Interviewer: The target is a bacterial nucleotidyltransferase domain-containing protein: MKTYLEKVKERRKVVCHMLRTDLKNEAQWLVQLLNAEGFEFKRVYLFGSVTNGKSLSAWSDIDLAIEGLEDAMFYKAYACLLKNSNFSVDLKPFEGLEGSSKEKIIREGWIIYEKE

The starting antibody Fv, numbered sequentially along each chain, is: VH: QVQLVQSGGEVKKPGASVKVSCKASGYLFNYYAVSWVRQAPGQGLEWMGWILPVSSKTNYEQKFQGRVTMTTDTSTGTAYMELRSLTSDDTAVYYCAREYEDFDSDDEIVLMDVWGQGTTVTVSS VL: DIQLTQSPDSLAVSLGERATINCKSSQSLKDEEDDYNPLAWYQQKPGQPPKLLIYWAKTRASGVPDRFSGSGSGTDFTLTISSLQAEDVAVYYCQQYELDSETFGGGTKVDIK

Structure prediction before any mutation:
């Protein structure tokens, strides 16, 4: 007795859940790759539509903010991510962000890596 | 560019099986269902079922339940449809189609928007 | 199981005239409380896969000329080509597309008179 709309919503819910899981897992794997390649950093945040449960317009994107990476190493790390990611990746230097952007990432983002 | 490219035509004897492939490119394969539709010579379109790659969930039309198996290989972005116990009634062109939906839209619409070129399967006695 | 019956089986229409194709469903496609009709129309030319024209019974797909329109609700649906063009010679199919069961109509061949 399910309506068409209910059936579509059910399938969409499954897809969105599994996509979020896949994007989170990919993000974590990419951070481990950066460690294996010898990059030094303190913390990485995953943020954006993956973490906030809203529109999926960017659900193929992985938005990362990296804290504690030397400025000179930033584009090398970014290139490593772009070469290896199965999804679109956007990397930002956390320290270079506007205060409001930092606050939003801290509030809504997920810390997926933190150095002991 | 979104594209579905199917395997080549096949000639089979009654009782055999056929497995048709459908290689996707230009989109995130895992997250859109692939439907299979066939068309016998001079006849209309007949929906066979769909598979959602990310979950491997399938939904088969009752007529084909027990005779059809749909699978995917997510590493290559390829969907497969296998039809067993073939008879001459299974002679048809077999199409794959992407079931597209705009996950950003409030419209919960699912559409067969891109189709493969078709694979002719001939079952001769 | 939902069956779709198209009429006529074939239709010849003069260039620039209106073509009307009917699709009848064995069960109502809309929900009791909602006016949702998961019904689509496809165009198929010889040797080509089907092309989506109309979905949600009435909504034109992207890039489809506005001479194509869909109407109807529940069990009775219509595809109208308001001014037939040469490139519209094809077979047209209606489809109900509920996710657990999808059915196509038998098709209507449209030719120029």

Designer: All structures and binding outcomes here come from computed interface predictions, not measurements.

Interviewer: The first step makes the substitutions H:Y31→W and H:I109→F, with H: and L: marking the heavy and light chains and target residues unprefixed. H:Y31 touches V15, L19, W59 and F87 and hydrogen-bonds to D22, while H:I109 has no steady partner. What happens?

Designer: It ranks worse, so the start remains our reference. No reliable pose emerges to explain why.

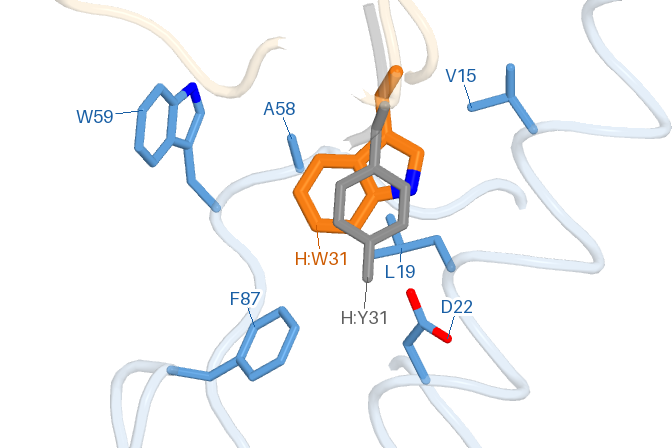
H:Y31→W near V15, L19, D22 and F87, with the old side chain gray, the new orange and target residues blue. These views use one predicted model apiece and draw its polar contacts as dashes; the text follows the consensus of the predictions, so the two can differ.

Interviewer: What about H:Y31→W with H:D107→E, where the backbone hydrogen-bonds to R12?

Designer: That ranks far worse, again without a trustworthy pose. The shared tryptophan may fit tyrosine's site poorly, though neither step isolates it.

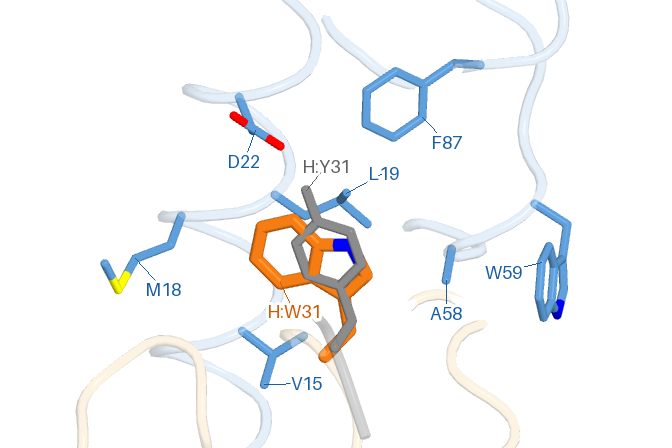
H:Y31→W beside target V15, M18, L19 and D22.

Interviewer: Next come H:Y32→F and H:S105→N. The tyrosine rests on W59, and the serine's backbone bonds to R12.

Designer: They are predicted to be tolerated, leaving the reference unchanged. Phenylalanine contacts A58, and asparagine keeps the backbone bond, which presumably doesn't require serine.

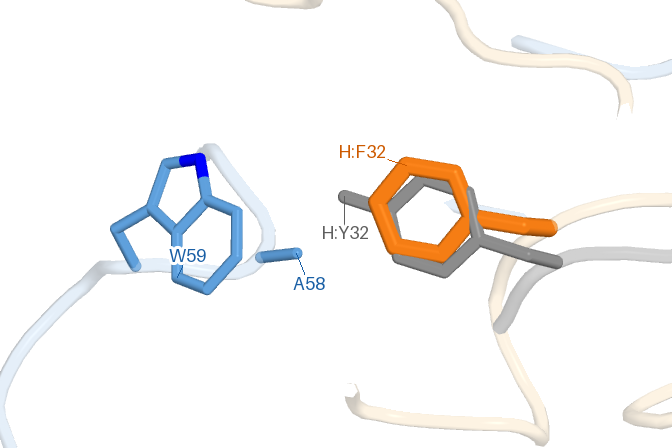
H:Y32→F with target A58 and W59.

Interviewer: And H:E101→D with H:F103→L, in CDR-H3? The glutamate forms a salt bridge with R12, and the phenylalanine touches R12, V15 and W59.

Designer: This pair ranks better and becomes the reference. Aspartate keeps the bridge and also packs against R12, while leucine retains R12 and V15. Smaller side chains may seat the loop more snugly against the helix.

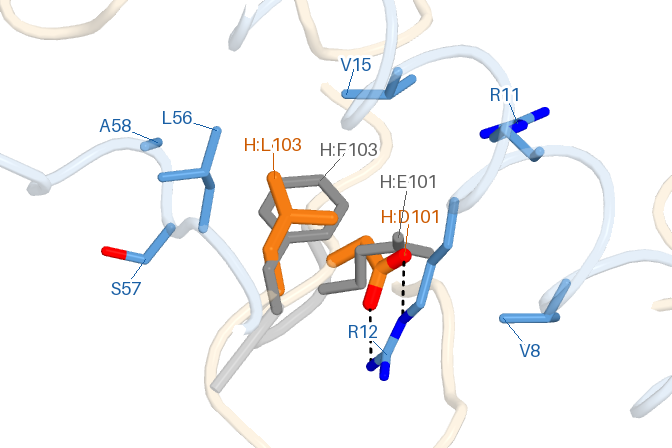
H:E101→D and H:F103→L near target R11, R12 and V15.

Interviewer: How do H:S55→A and H:I109→P fare? Serine grazes V14, and isoleucine now brushes Y4, V8 and R12.

Designer: They come out ahead in the prediction and are carried forward. Alanine grazes M18, and proline sits against Y4. H:D101 gains a bridge to R11, and the H:E108 backbone bonds to R12. Proline may stiffen the loop usefully, but its contribution isn't isolated.

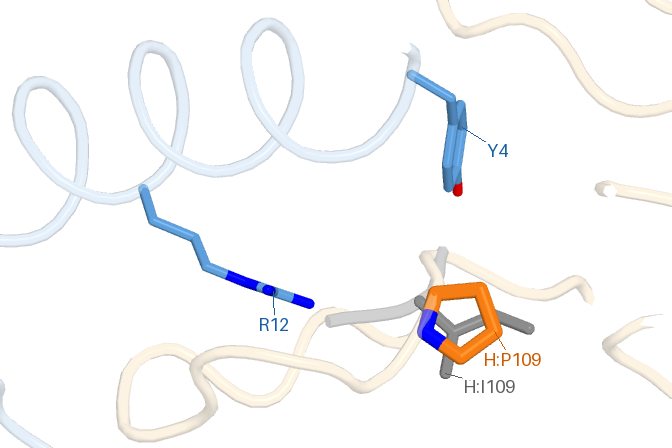
H:I109→P with target Y4 and R12.

Interviewer: Take H:A33→P and L:L99→G. Alanine just reaches R11, while leucine lies against K7 and V8.

Designer: The design ranks worse. Proline meets R11, but glycine only skims K7, and contacts shift elsewhere, with H:Y31 losing F87. Lost leucine packing could contribute.

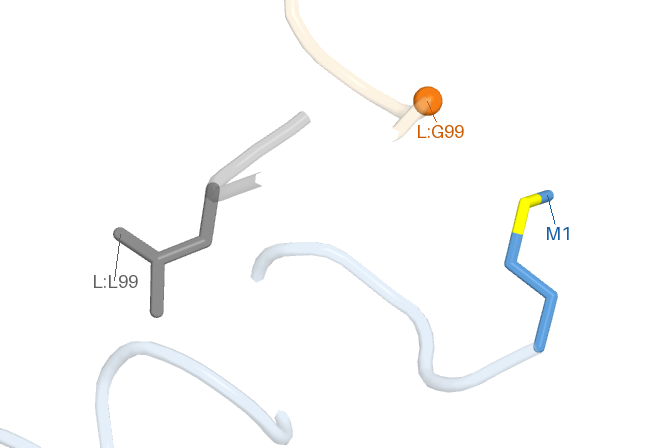
L:L99→G near target M1, with the old binder overlaid on the new pose.

Interviewer: Suppose L:L99→G instead accompanies H:A55→V, whose alanine grazes M18?

Designer: That ranks about level, and the reference stays. Valine brushes V14, glycine has no steady contact, and the bridges from H:E99 to R11 and L:D100 to K7 disappear. The contacts don't explain this tolerance, but losing leucine alone seems insufficient to account for the previous setback.

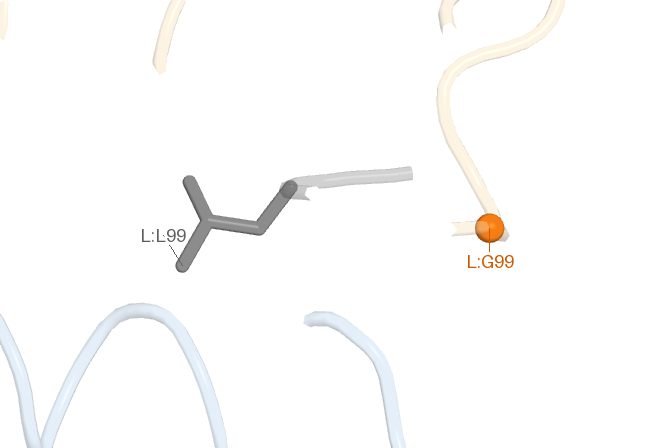
L:L99→G, with the old binder overlaid on the new pose.

Interviewer: What of L:P38→V and L:E98→D? Proline touches Y4, and glutamate pairs with K7.

Designer: There is little predicted change, so neither is kept. Both contacts survive, suggesting the replacements do similar jobs.

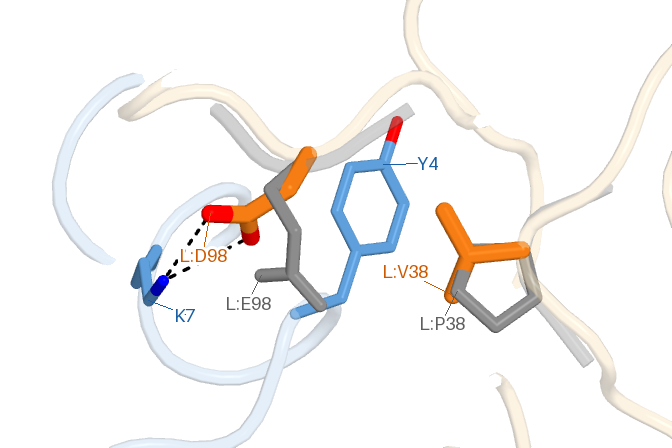
L:P38→V and L:E98→D with target Y4 and K7.

Interviewer: Now consider H:Y32→F, H:D102→E, L:D34→L and L:E98→D. The old residues respectively graze A58, bond to R12 through the backbone, graze L5 and bridge to K7.

Designer: The combination is predicted to be advantageous and becomes the reference. Phenylalanine packs more fully on A58, the other substituted positions keep their contacts, and L:L99 gains Y4. Since H:Y32→F and L:E98→D appeared in neutral steps, the benefit may depend on their companions.

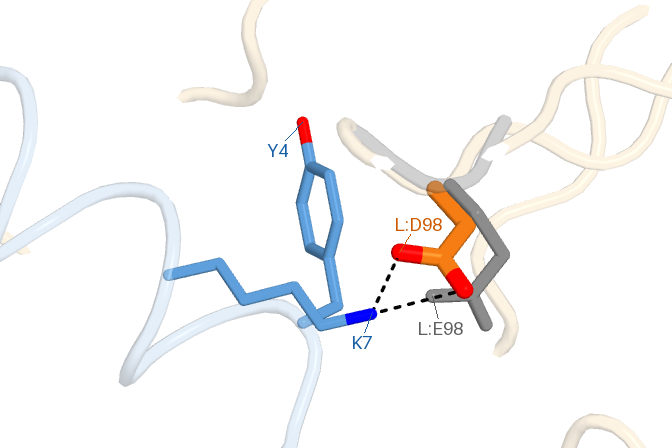
L:E98→D with target Y4 and K7.

Interviewer: What about H:Y31→M and H:F32→W in CDR-H1? Tyrosine covers V15, L19 and F87 and bonds to D22, and phenylalanine touches A58.

Designer: They fall far behind in the prediction. Tryptophan retains A58, but methionine touches only L19 and A58. Losing tyrosine's broad ring and hydrogen-bonding hydroxyl is a likely cost.

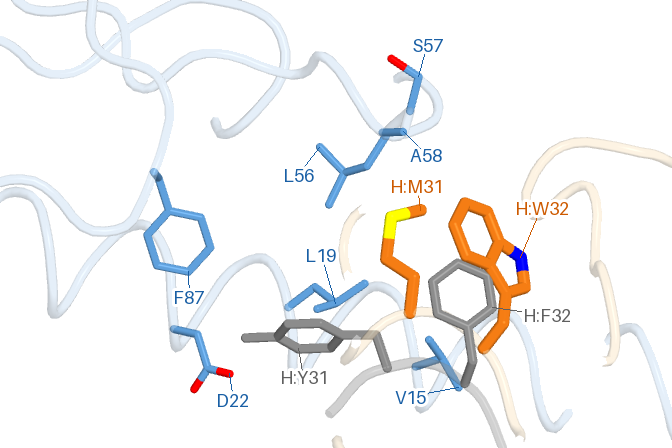
H:Y31→M and H:F32→W near target L19, D22 and A58.

Interviewer: And H:Y31→Q at that same site, with L:L34→V, where leucine brushes L5?

Designer: That ranks far worse. Valine still brushes L5, while glutamine keeps only L19. Neighboring H:N30 now bonds to D22, so a hydrogen bond there apparently cannot make up for the ring's packing.

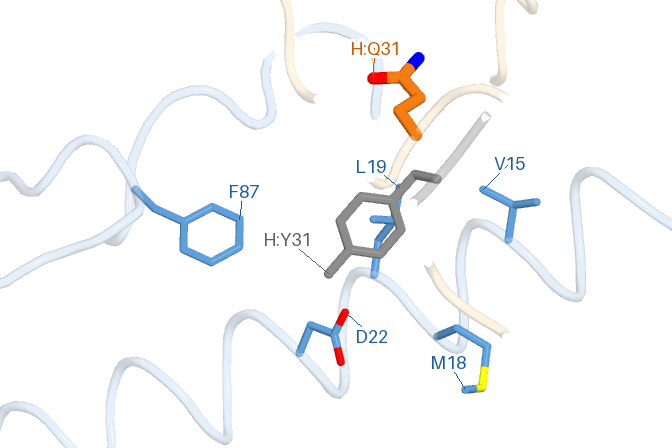
H:Y31→Q near target V15, L19, D22 and F87.

Interviewer: Next are H:L28→R and H:D101→N. Leucine contacts F87, and aspartate packs against and bridges to R12.

Designer: They are predicted to be tolerated, without displacing the reference. Arginine touches A58, W59 and F87 and bonds to the backbones of A58 and S60. Asparagine disengages, but H:D106 bridges to R12, so gains may offset losses.

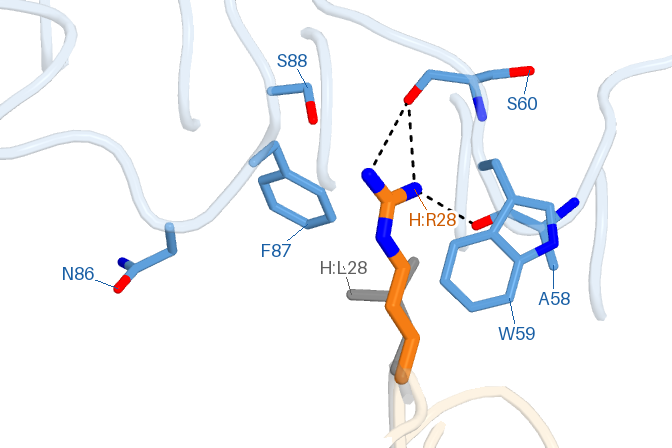
H:L28→R near target A58, W59, S60 and F87.

Interviewer: How about H:V110→A with L:D98→E? Valine touches V8 while its backbone bonds to Y4, and aspartate pairs with K7.

Designer: This comes out behind in the prediction. The backbone bond and salt bridge persist, but alanine no longer reaches V8. That missing hydrophobic contact is a plausible cause, though the reversion could contribute.

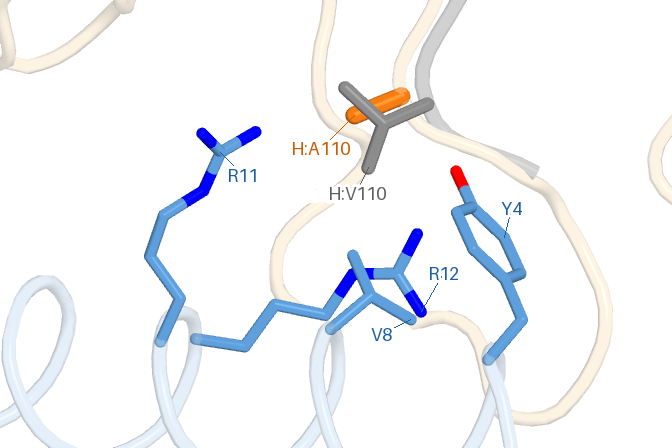
H:V110→A near target Y4 and V8.

Interviewer: Consider H:V54→A, H:L103→V, L:L34→G and L:D98→T. The old residues respectively contact V15 and M18, touch V15, graze L5 and bridge to K7.

Designer: Together they are predicted to be severely damaging. Alanine keeps only M18, the new valine shifts to R12 and S57, glycine disengages, and threonine merely skims Y4. Reduced V15 coverage and the lost bridge may both matter.

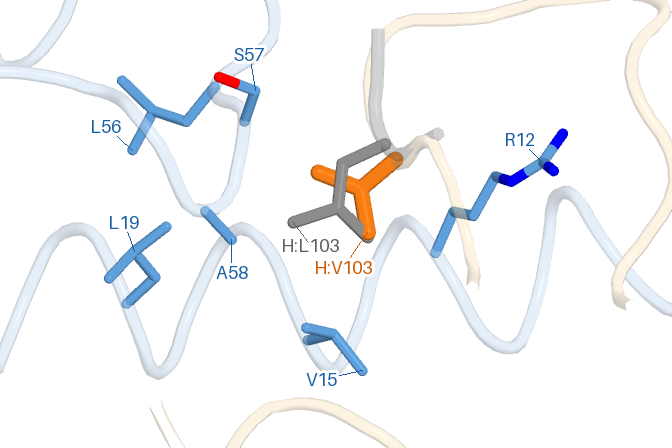
H:L103→V near target R12, V15 and S57.

Interviewer: What happens with H:L52→F, H:L103→G, H:D104→N and L:D98→P? H:L52 touches R11 and V15, H:L103 touches V15, H:D104 rests on S55 and S57, and L:D98 pairs with K7.

Designer: The result ranks far worse. Phenylalanine adds V14, but glycine only grazes R12, asparagine loses steady contact, and proline offers K7 a backbone hydrogen bond instead of a charge. Those losses probably outweigh the added packing, though no single substitution can be blamed.

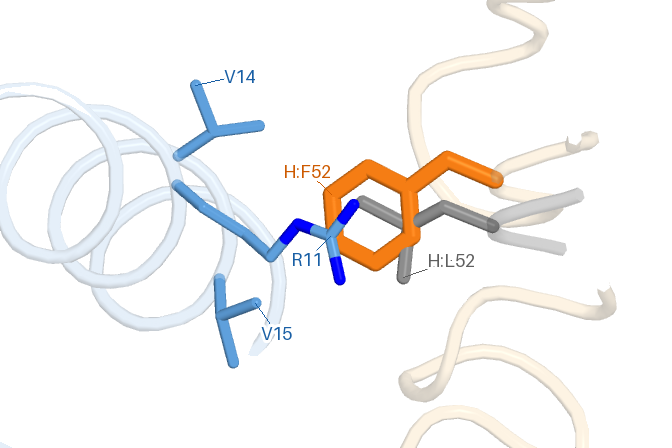
H:L52→F with target R11, V14 and V15.

Interviewer: And H:Y31→S, H:W50→Q, H:D104→L and H:S105→W? Tyrosine occupies its patch beside D22, tryptophan lies against R11, aspartate meets S55 and S57, and serine's backbone bonds to R12.

Designer: They come out far behind in the prediction, with a pose too uncertain to assign contacts. Removing aromatic packing while crowding CDR-H3 is only a possible explanation.

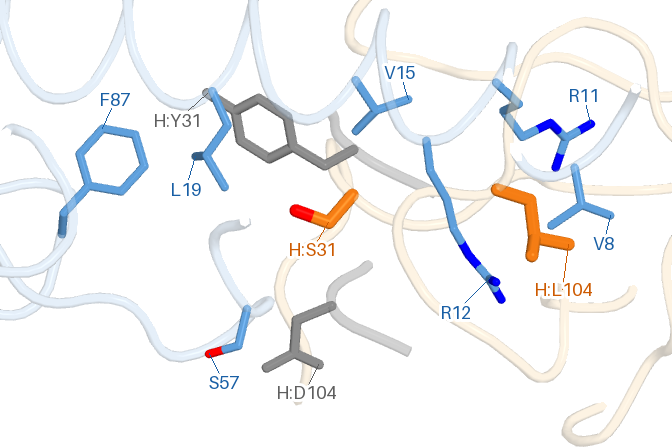
H:Y31→S and H:D104→L overlaid on the earlier pose, near target V15, L19, S57 and F87.

Interviewer: What about H:F32→D and H:P109→Y, whose old residues touch A58 and Y4 respectively?

Designer: That ranks worse. Tyrosine retains Y4, but aspartate leaves A58, and H:E108 loses its backbone bond to R12. Lost packing or an altered loop shape could be responsible.

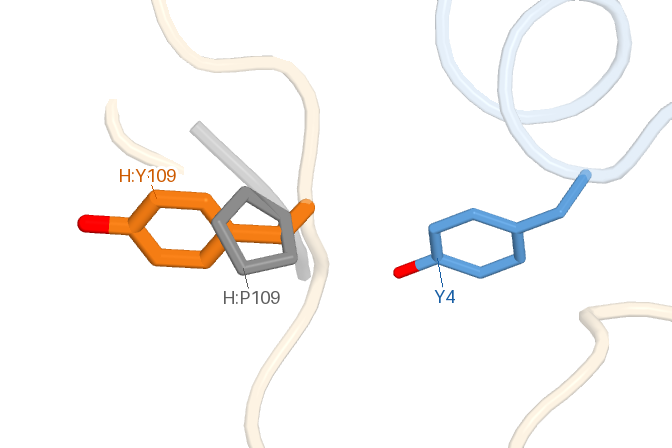
H:P109→Y with target Y4.

Interviewer: Which design is best overall?

Designer: The reference from step nine, which ranks far better than the start. It carries H:Y32→F, H:S55→A, H:E101→D, H:D102→E, H:F103→L, H:I109→P, L:D34→L and L:E98→D: VH: QVQLVQSGGEVKKPGASVKVSCKASGYLFNYFAVSWVRQAPGQGLEWMGWILPVASKTNYEQKFQGRVTMTTDTSTGTAYMELRSLTSDDTAVYYCAREYDELDSDDEPVLMDVWGQGTTVTVSS VL: DIQLTQSPDSLAVSLGERATINCKSSQSLKDEELDYNPLAWYQQKPGQPPKLLIYWAKTRASGVPDRFSGSGSGTDFTLTISSLQAEDVAVYYCQQYDLDSETFGGGTKVDIK

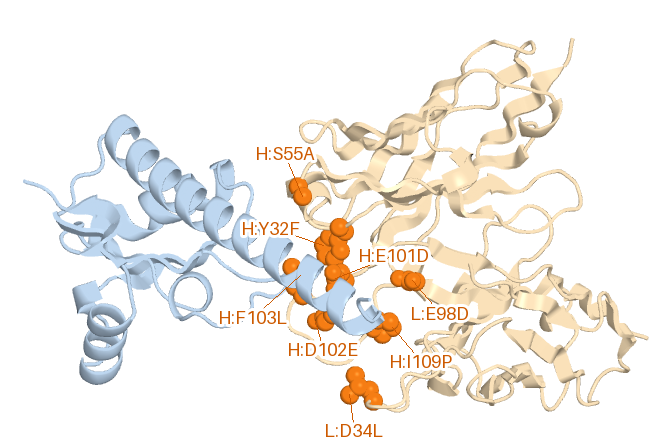
The whole final complex, with the target pale blue, the binder pale orange and substituted side chains as orange spheres.

Interviewer: So what does this target want from a binder?

Designer: The predictions favor hydrophobic coverage of its helical face, with acids meeting its positive charges. H:Y31 supplies a ring for V15, L19 and F87 and a hydroxyl for D22; every variant replacing it ranks worse, although always alongside other substitutions. Aliphatic H:L52, H:V54 and H:L103 surround V15, H:V110 covers V8, and H:P109 joins L:W56, L:Y97 and L:L99 around Y4. Aromatic H:W50 and H:F32 meet R11 and A58, respectively.

The favored acids are H:E99 for R11, H:D101 for R12, and L:D98 and L:D100 for K7, while the CDR-H3 backbone also holds R12. An individual bridge can be dispensable, but the predictions argue against replacing H:Y31, and against combinations that trim the side chains covering V8 and V15 or put an acid at H:32.